Substitutions in a minibinder against NirD

The target was NirD, the small subunit of nitrite reductase from Actinomycetota, with this sequence: MIEVCAVDDVPLGEGRAATVAQRRIAIFHADSGWYALEDGCPHLGGPLSDGILADHCVVCPLHDRRFDLASGEALTDGEGVTAHRVEVRGDRVCVELAPARALASAA

The starting binder, 78 residues long, was: GPSPEALRLIERFLRYLDGGNYDKAFEVIKELLENAEDNGPVKLFRRNYKFAKKHLSREMLKELKKLYFEKKDKFDRQ

In silico complex, binder last:
């Protein structure tokens, strides 16, 4: 697990971008808990950290695609994004990065 | 494309946003969303969400997000 930020850095209902081990990720503070996704939308690279957050999904700021916060699956047509594990330790947000699945799609 | 009335409201939104009148800007976008007959206002809100997130109260943002998702869901089914 890698420490990323303070809990207070990500207000409820918002997302925040962070770079962890040279990967850009999006941290989300939803009503149901904390989530982390790869920040770049696979089709246009839009930063999901700037997306519109609901309790279970985020909408890409560049297009209308939705991604499940827990799994990273596309809730609309198209490819999903990598989801990372999040753990809050005291007042710190920590992330365990999943293996990079985007190497082929980024080409 | 958008009606002439919708275009006038969009122009007003952009002027308020550029002038730093965020409460007024997002009051206009709320009207655009409430009266939306296509996904134009939905896309406009999404594209400017970062300014809403940065400058609006949590309560106002929550209200706009609820309206946004209601309209998005409506137009995604068409």
């Amino acid at each position: 697990m890698i420490e990323v930020c303070a809990v207070d850095d990500v207000p409820l209902g918002e997302g925040r971008a962070a770079t962890v081990a040279q990967r850009r990720i999006a941290i989300f503070h939803a009503d149901s808990g904390w989530y982390a996704l790869e920040d770049g939308c696979p089709h246009l690279g839009g930063p999901l950290s700037d997306g519109i957050l609901a309790d279970h999904c985020v909408v890409c700021p560049l297009h209308d695609r939705r991604f499940d916060l827990a799994s990273g699956e596309a809730l609309t047509d198209g490819e999903g994004v990598t989801a990372h594990r999040v753990e809050v330790r005291g007042d710190r947000v920590c992330v365990e990065l999943a293996p990079a699945r985007a190497l082929a799609s980024a080409a | 494309g958008p009606s002439p009335e919708a275009l006038r409201l969009i122009e007003r939104f952009l002027r308020y946003l550029d002038g730093g009148n965020y409460d007024k800007a997002f009051e206009v976008i709320k009207e655009l969303l409430e009266n939306a007959e296509d996904n134009g206002p939905v896309k406009l809100f999404r594209r400017n969400y970062k300014f809403a997130k940065k400058h609006l109260s949590r309560e106002m943002l929550k209200e706009l997000k609820k309206l946004y998702f209601e309209k998005k869901d409506k137009f995604d089914r068409q």

Every structure and binding outcome here was predicted by computation, and none was measured.

Round 1 changed the binder's lysine 53 to valine and arginine 58 to lysine. Lys53 had rested on the target's Glu14 and hydrogen-bonded to its backbone at Gly15 and Ser49, while Arg58 bonded to the backbone of target Leu12. With these substitutions, the binder was predicted to bind worse. No reliable pose emerged, perhaps because valine cannot donate lysine's side-chain hydrogen bonds. The starting design remained the parent.

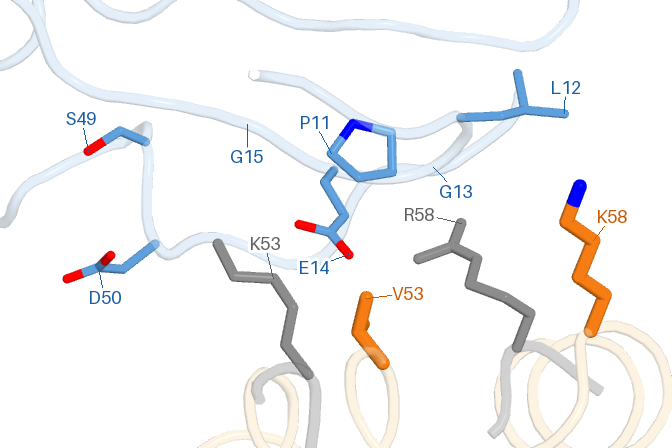
Lysine 53 to valine and arginine 58 to lysine near target Leu12, Glu14, Gly15 and Ser49, with old side chains gray, new ones orange and target residues blue. The close-ups each come from a single predicted structure, whose polar contacts are dashed; the text counts only contacts that most of the models share.

Round 2 changed leucine 17 to isoleucine, away from the interface, and arginine 58 to glutamine, at the contact with target Leu12. The pair strengthened predicted binding and became the parent. Gln58 only grazed the target's Pro11, Leu12 and Glu14, so the old hydrogen bond seemed dispensable. The binder's Lys53 gained a salt bridge to target Asp50, which may have helped.

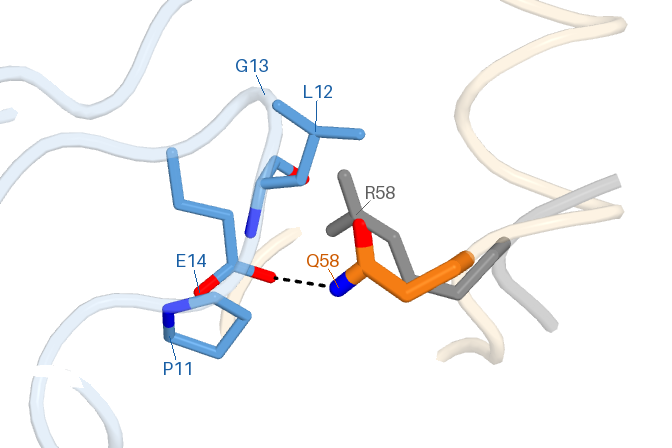
Arginine 58 to glutamine beside target Pro11 through Glu14.

Round 3 tried lysine 65 to arginine and tyrosine 68 to phenylalanine, both in the binder's fourth helix. Both old residues had packed on target Ile52, and Lys65 also bonded to the target backbone at Gly13 and Leu53. Modelled binding held steady, and the parent was kept. Arg65 traded the Leu53 bond for a salt bridge to target Glu14, and Phe68 added target Val59. Gains and losses may have cancelled.

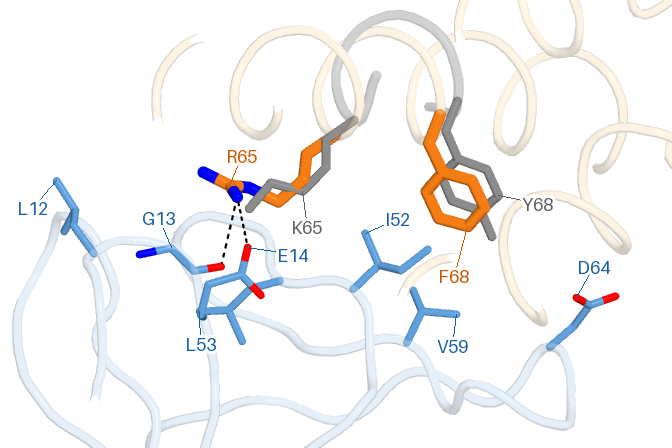
Lysine 65 to arginine and tyrosine 68 to phenylalanine near target Gly13, Glu14, Ile52 and Val59.

Round 4 changed arginine 46 to tyrosine and lysine 53 to glutamate, both in the third helix. Arg46 had lain against the target's Ile52, Pro61 and Asp64, and Lys53 paired with its Asp50. So altered, the binder was expected to bind far worse. It had no dependable pose and was dropped. Removing positive charges and adding a negative one plausibly clashed with this acidic surface.

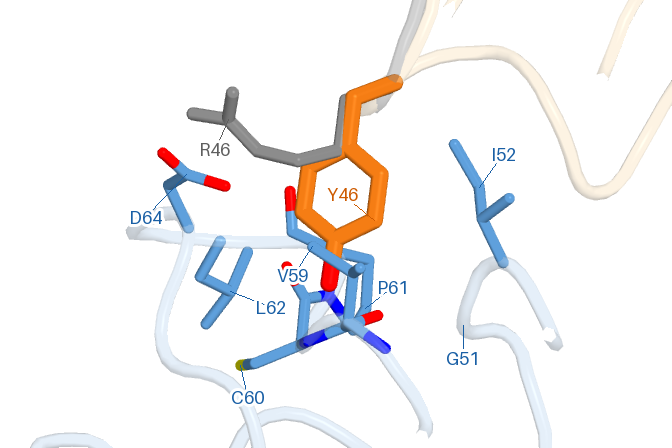
Arginine 46 to tyrosine, overlaid on the parent's pose, near target Ile52, Pro61 and Asp64.

Round 5 changed phenylalanine 45 to isoleucine, arginine 47 to tyrosine and lysine 72 to aspartate. The old residues had, respectively, packed on target Ile52, bonded to the backbone of target Leu62 and paired with target Asp64. The set weakened predicted binding and was discarded. Ile45 lost steady contact, Tyr47 merely leaned on Leu62, and Asp72 switched to target Arg66. That new salt bridge apparently could not cover the losses.

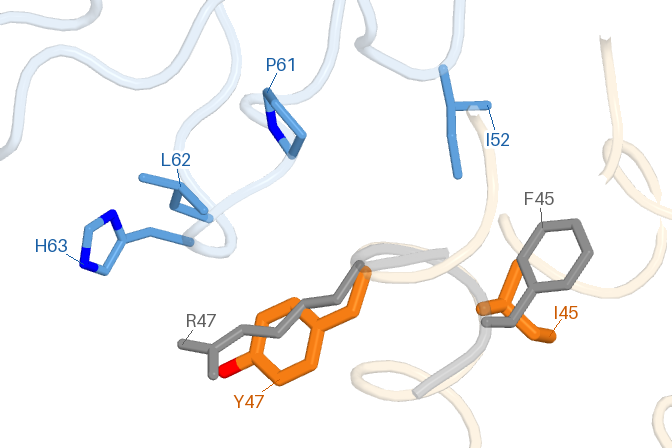
Arginine 47 to tyrosine and phenylalanine 45 to isoleucine near target Ile52 and Leu62.

Round 6 tried tyrosine 49 to proline, leucine 61 to lysine and lysine 72 to arginine. Tyr49 had covered the target's Gly51 and Ile52, Leu61 brushed its Glu14, and Lys72 sat between its Asp64 and Arg66. Computed binding fell sharply, and the parent stayed. No pose could be trusted. Proline was a likely culprit, since it tends to break helices.

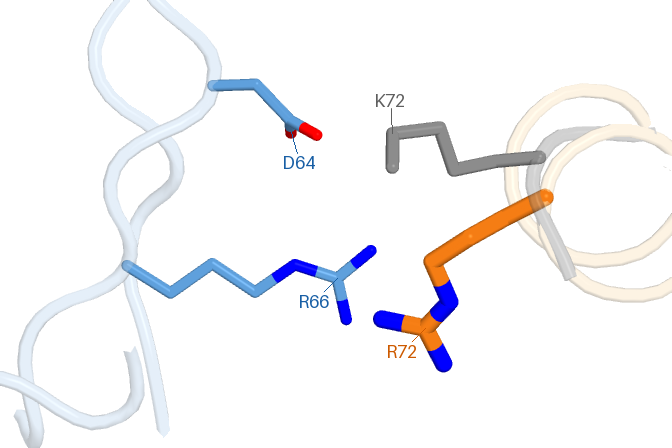
Lysine 72 to arginine, overlaid on the parent's pose, beside target Asp64 and Arg66.

Round 7 changed tyrosine 49 to leucine and lysine 72 to glutamate, again at the contacts with target Ile52 and Asp64. This binder was predicted to bind far worse and was set aside. Leu49 scarcely reached Ile52, and Glu72 paired with target Arg66 but sat close to the like-charged Asp64. Lost packing and repulsion may both have contributed.

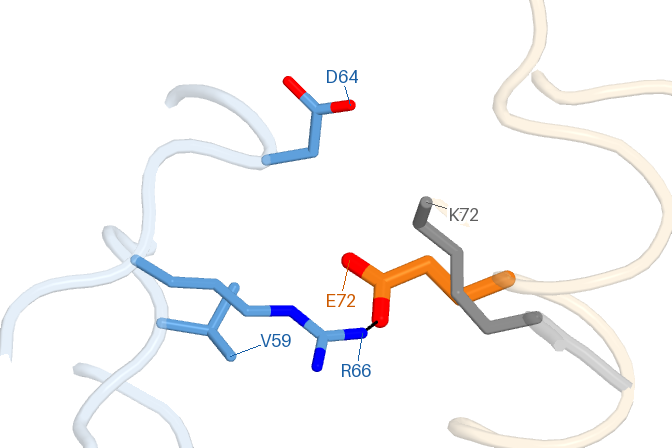
Lysine 72 to glutamate near target Val59, Asp64 and Arg66.

Round 8 changed arginine 46 to tyrosine and lysine 50 to leucine. Arg46 had reached from target Ile52 into the loop holding Pro61 and Asp64, and Lys50 lay against target Asp50. The substitutions greatly weakened predicted binding and were not kept. No credible pose was found, possibly because each removed a positive charge beside a target aspartate.

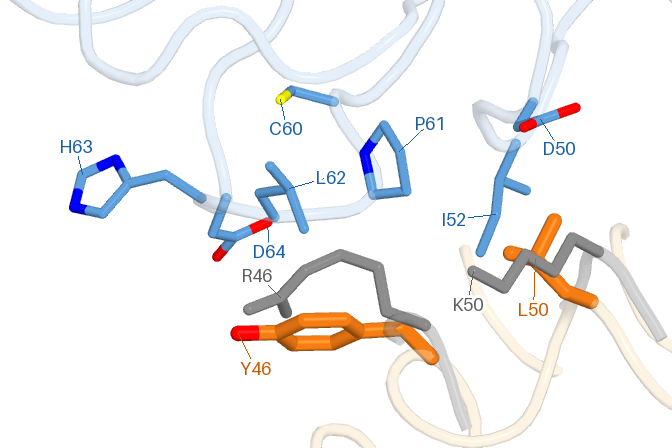
Arginine 46 to tyrosine and lysine 50 to leucine near target Asp50, Ile52, Pro61 and Asp64.

Round 9 tried arginine 46 to histidine, at the same loop, and glutamine 58 to glycine, where contact around target Pro11 had been faint. Binding dropped in the model, leaving the parent in place. His46 kept the target's Ile52 and Pro61 and bonded to its Cys60 backbone, but no longer met Asp64. Gly58 made no steady contact. Histidine's shorter reach or glycine's poor fit to a helix could explain the decline.

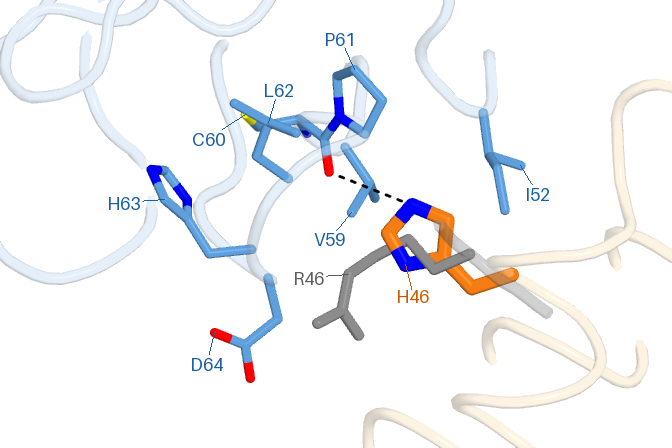
Arginine 46 to histidine near target Ile52, Cys60, Pro61 and Asp64.

Round 10 changed arginine 46 to phenylalanine and lysine 65 to valine. Both had touched target Ile52, and Lys65 bonded to the target backbone at Gly13 and Leu53. The resulting binder was expected to bind far worse and was rejected. Its pose was uncertain, but both sites probably needed a long side chain with a polar tip.

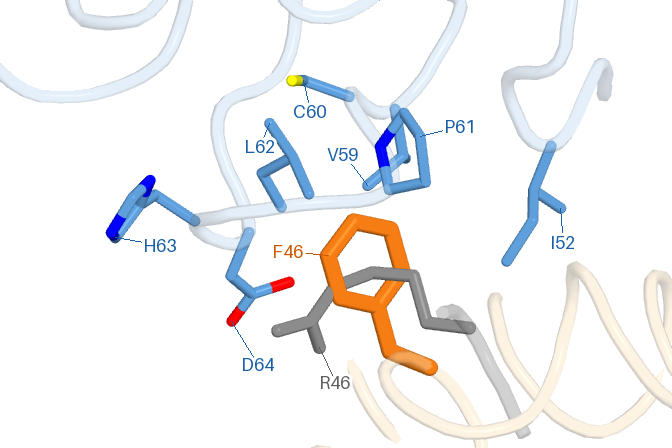
Arginine 46 to phenylalanine near target Ile52 and Val59 through Asp64.

Round 11 changed lysine 43 to glycine, at a site with no steady target contact, and lysine 65 to arginine, beside the target's Gly13, Ile52 and Leu53. The pair strengthened predicted binding and became the parent. Arg65 packed on Gly13 and Ile52 without lysine's hydrogen bonds, while the binder's Arg46 gained a bond to the backbone of target Pro61. Since Arg65 had brought no net gain with a different partner in round 3, it could not be credited alone.

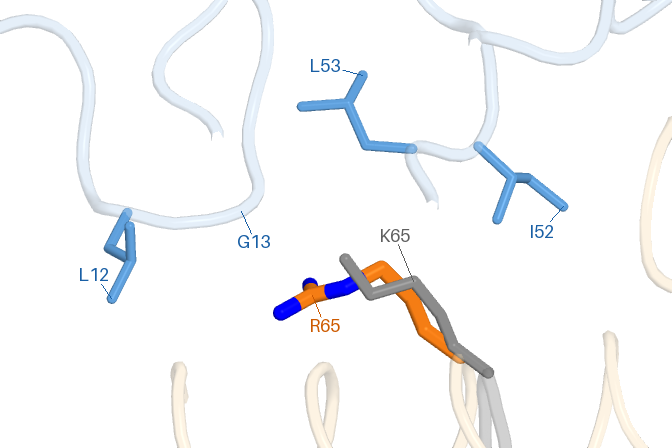
Lysine 65 to arginine near target Leu12, Gly13, Ile52 and Leu53.

Round 12 tried tyrosine 49 to phenylalanine and phenylalanine 69 to asparagine. Tyr49 had rested on target Ile52, and Phe69 spanned the target's Ile52, Leu53, Ala54, Val59 and Arg66. Modelled binding fell steeply, and the parent stood. No convincing pose remained. Small, polar asparagine was probably a poor cover for that mostly hydrophobic patch, though the lost tyrosine hydroxyl may also have mattered.

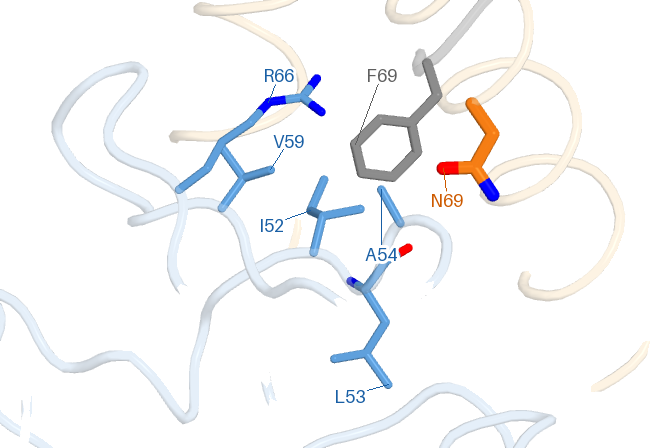
Phenylalanine 69 to asparagine near target Ile52, Leu53, Ala54, Val59 and Arg66.

Round 13 changed arginine 46 to serine and tyrosine 49 to methionine. Both had packed on target Ile52, with Arg46 extending to target Pro61 and Asp64. Given these, the binder was predicted to bind far worse and went no further. Ser46 offered only a hydrogen bond to Asp64, and Met49 hardly met Ile52. Uncovering that isoleucine was probably costly.

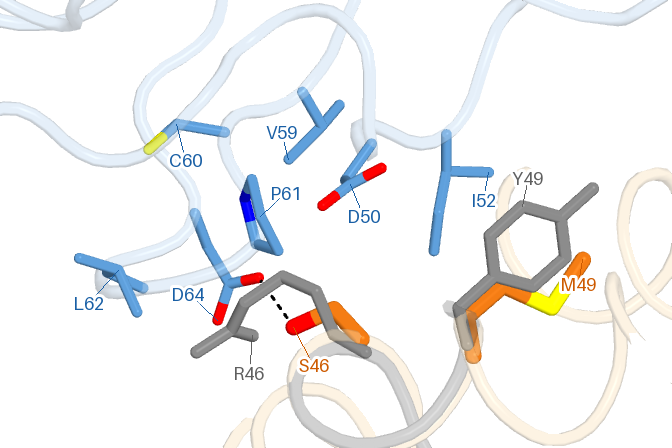
Arginine 46 to serine and tyrosine 49 to methionine near target Ile52, Pro61 and Asp64.

Round 14 changed tyrosine 49 to threonine and arginine 65 to methionine. Both had lain on target Ile52, and Arg65 also on target Gly13. The pair greatly weakened predicted binding and was dropped. Without a reliable pose, the cause could only be inferred: threonine lacked the ring's breadth, and methionine the positive tip.

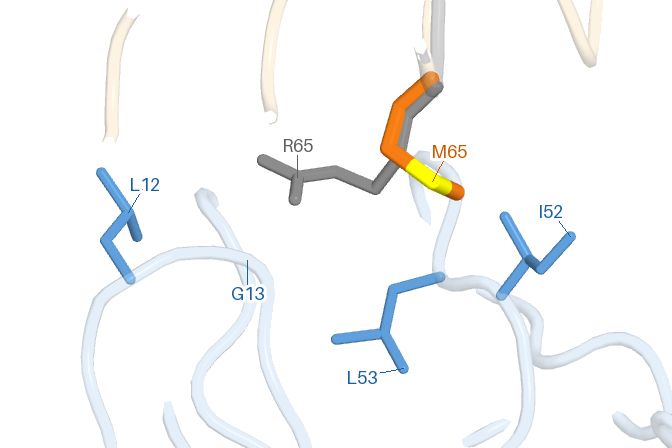
Arginine 65 to methionine, overlaid on the parent's pose, near target Gly13 and Ile52.

Round 15 tried aspartate 18 to lysine, lysine 54 to arginine and lysine 74 to tyrosine, none of which had steadily touched the target. Computed binding rose, and all three entered the parent. The new residues made no steady contact either, so the contacts did not explain the gain.

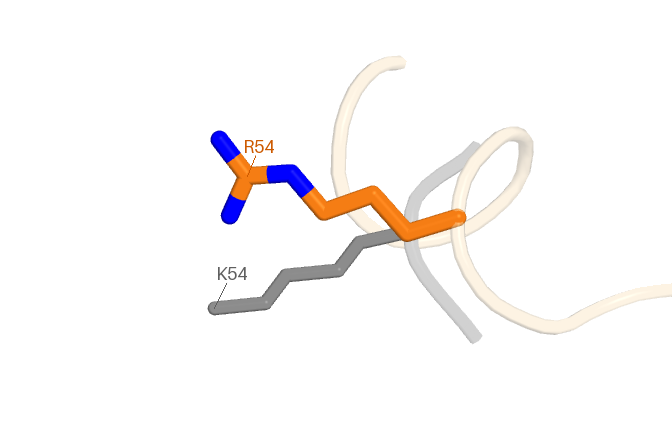
Lysine 54 to arginine, with no target residue close enough to draw.

Round 16 changed phenylalanine 69 to tryptophan, over the target patch around Ala54 and Val59, and arginine 77 to alanine, off the interface. This binder was expected to bind better and became the parent. Trp69 kept phenylalanine's contacts, reached target Cys57 and hydrogen-bonded to the backbone of target Leu53. Its larger ring and NH donor plausibly drove the gain, though Ala77 was not tested separately.

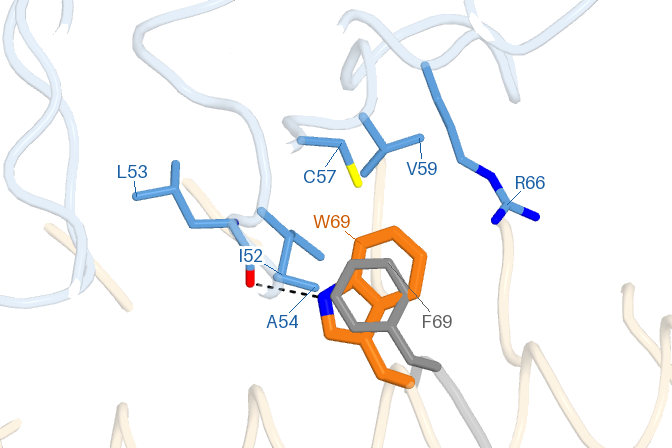
Phenylalanine 69 to tryptophan against target Ile52, Leu53, Ala54, Cys57, Val59 and Arg66.

Round 17 changed phenylalanine 45 to isoleucine and arginine 65 to tyrosine. Both had packed on target Ile52, and in this parent Arg65 also bonded to the backbone of target Gly13 and paired with target Glu14. The substitutions sharply weakened predicted binding and were discarded. No pose was dependable. Tyrosine could not supply the salt bridge, and isoleucine may have fallen short of Ile52, as in round 5.

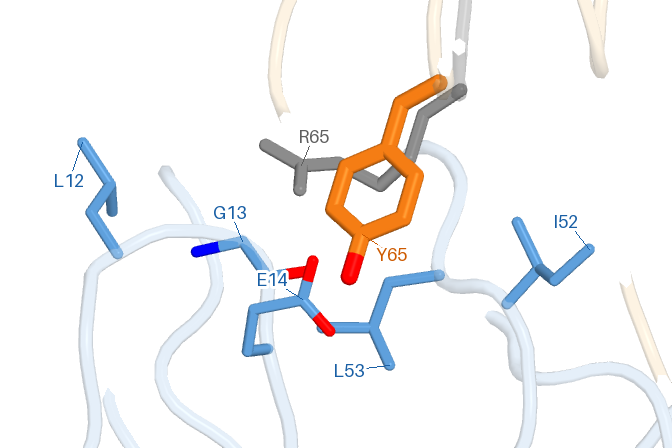
Arginine 65 to tyrosine, overlaid on the parent's pose, near target Gly13, Glu14 and Ile52.

Round 18 tried arginine 46 to glutamine and arginine 65 to lysine. Arg46 had packed on the target's Ile52, Val59, Pro61, His63 and Asp64 and bonded to its Cys60 and Pro61 backbone, while Arg65 engaged its Gly13, Glu14 and Ile52. Modelled binding dropped steeply, and the parent was retained. Lys65 preserved most contacts, and Gln46 still bonded to the loop backbone but lost Asp64. The missing charge at position 46 was a plausible cause, although the contacts changed little for so large a fall.

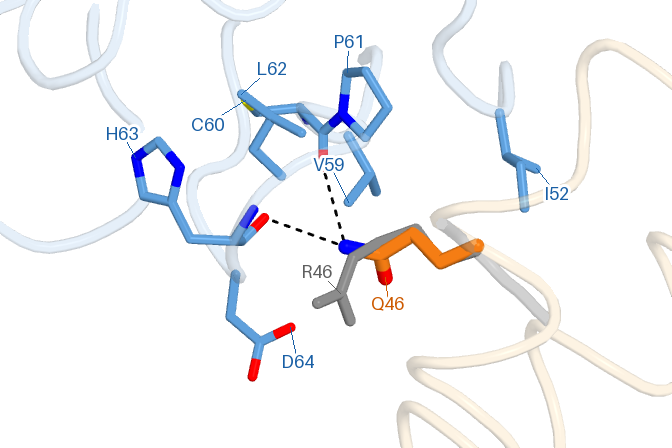
Arginine 46 to glutamine near target Ile52 and Val59 through Asp64.

Round 19 changed phenylalanine 45 to methionine, on target Ile52, and arginine 46 to glycine, at the target's Cys60 to Asp64 loop. With these, the binder was predicted to bind far worse, and the parent stayed. Met45 still packed on Ile52, but Gly46 only skimmed Ile52 and Pro61, pointing to the lost arginine as the likelier cause.

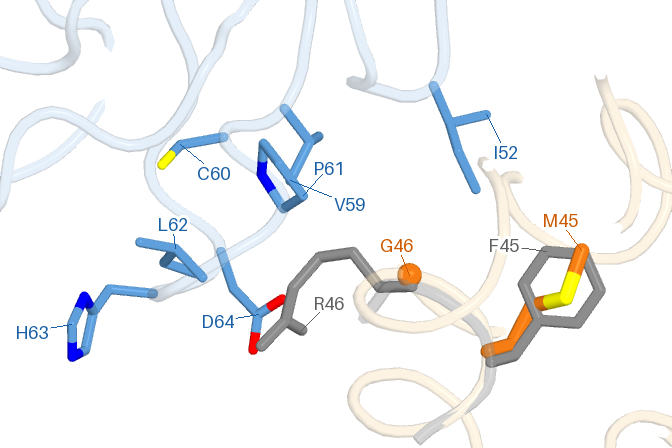
Arginine 46 to glycine and phenylalanine 45 to methionine near target Ile52 and Pro61.

The best design came from round 16 and carried the substitutions of rounds 2, 11, 15 and 16. It had a confidently modelled interface and was predicted to bind far better than the start. Its sequence was: GPSPEALRLIERFLRYIKGGNYDKAFEVIKELLENAEDNGPVGLFRRNYKFAKRHLSQEMLKELRKLYWEKKDYFDAQ

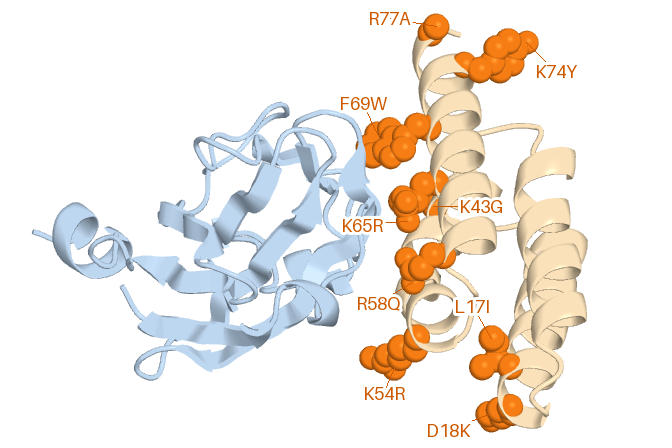
The final complex, with the target pale blue, the binder pale orange and side chains that differ from the start as orange spheres.

The predictions favored a binder that surrounded the target's Ile52 with the aromatic side chains of Phe45, Tyr49, Tyr68 and Trp69. Tryptophan suited position 69, where it covered the neighboring hydrophobic patch and bonded to the target backbone. Tyr49 finished with a hydrogen bond to target Glu14, and no variant replacing it, even with phenylalanine, came close to its parent.

Around that core, the predictions favored long, positive side chains facing the target's acidic residues and exposed backbone: Arg46 at the Cys60 to Asp64 loop, Lys50 and Lys53 at Asp50, Arg65 at Gly13 and Glu14, and Lys72 at Asp64. They disfavored any replacement tried for Arg46, uncharged residues at binder positions 53 and 65, acids at 53 or 72, and smaller side chains around target Ile52. Because substitutions always came in groups, these preferences remained inferences, best supported at binder positions 46 and 49.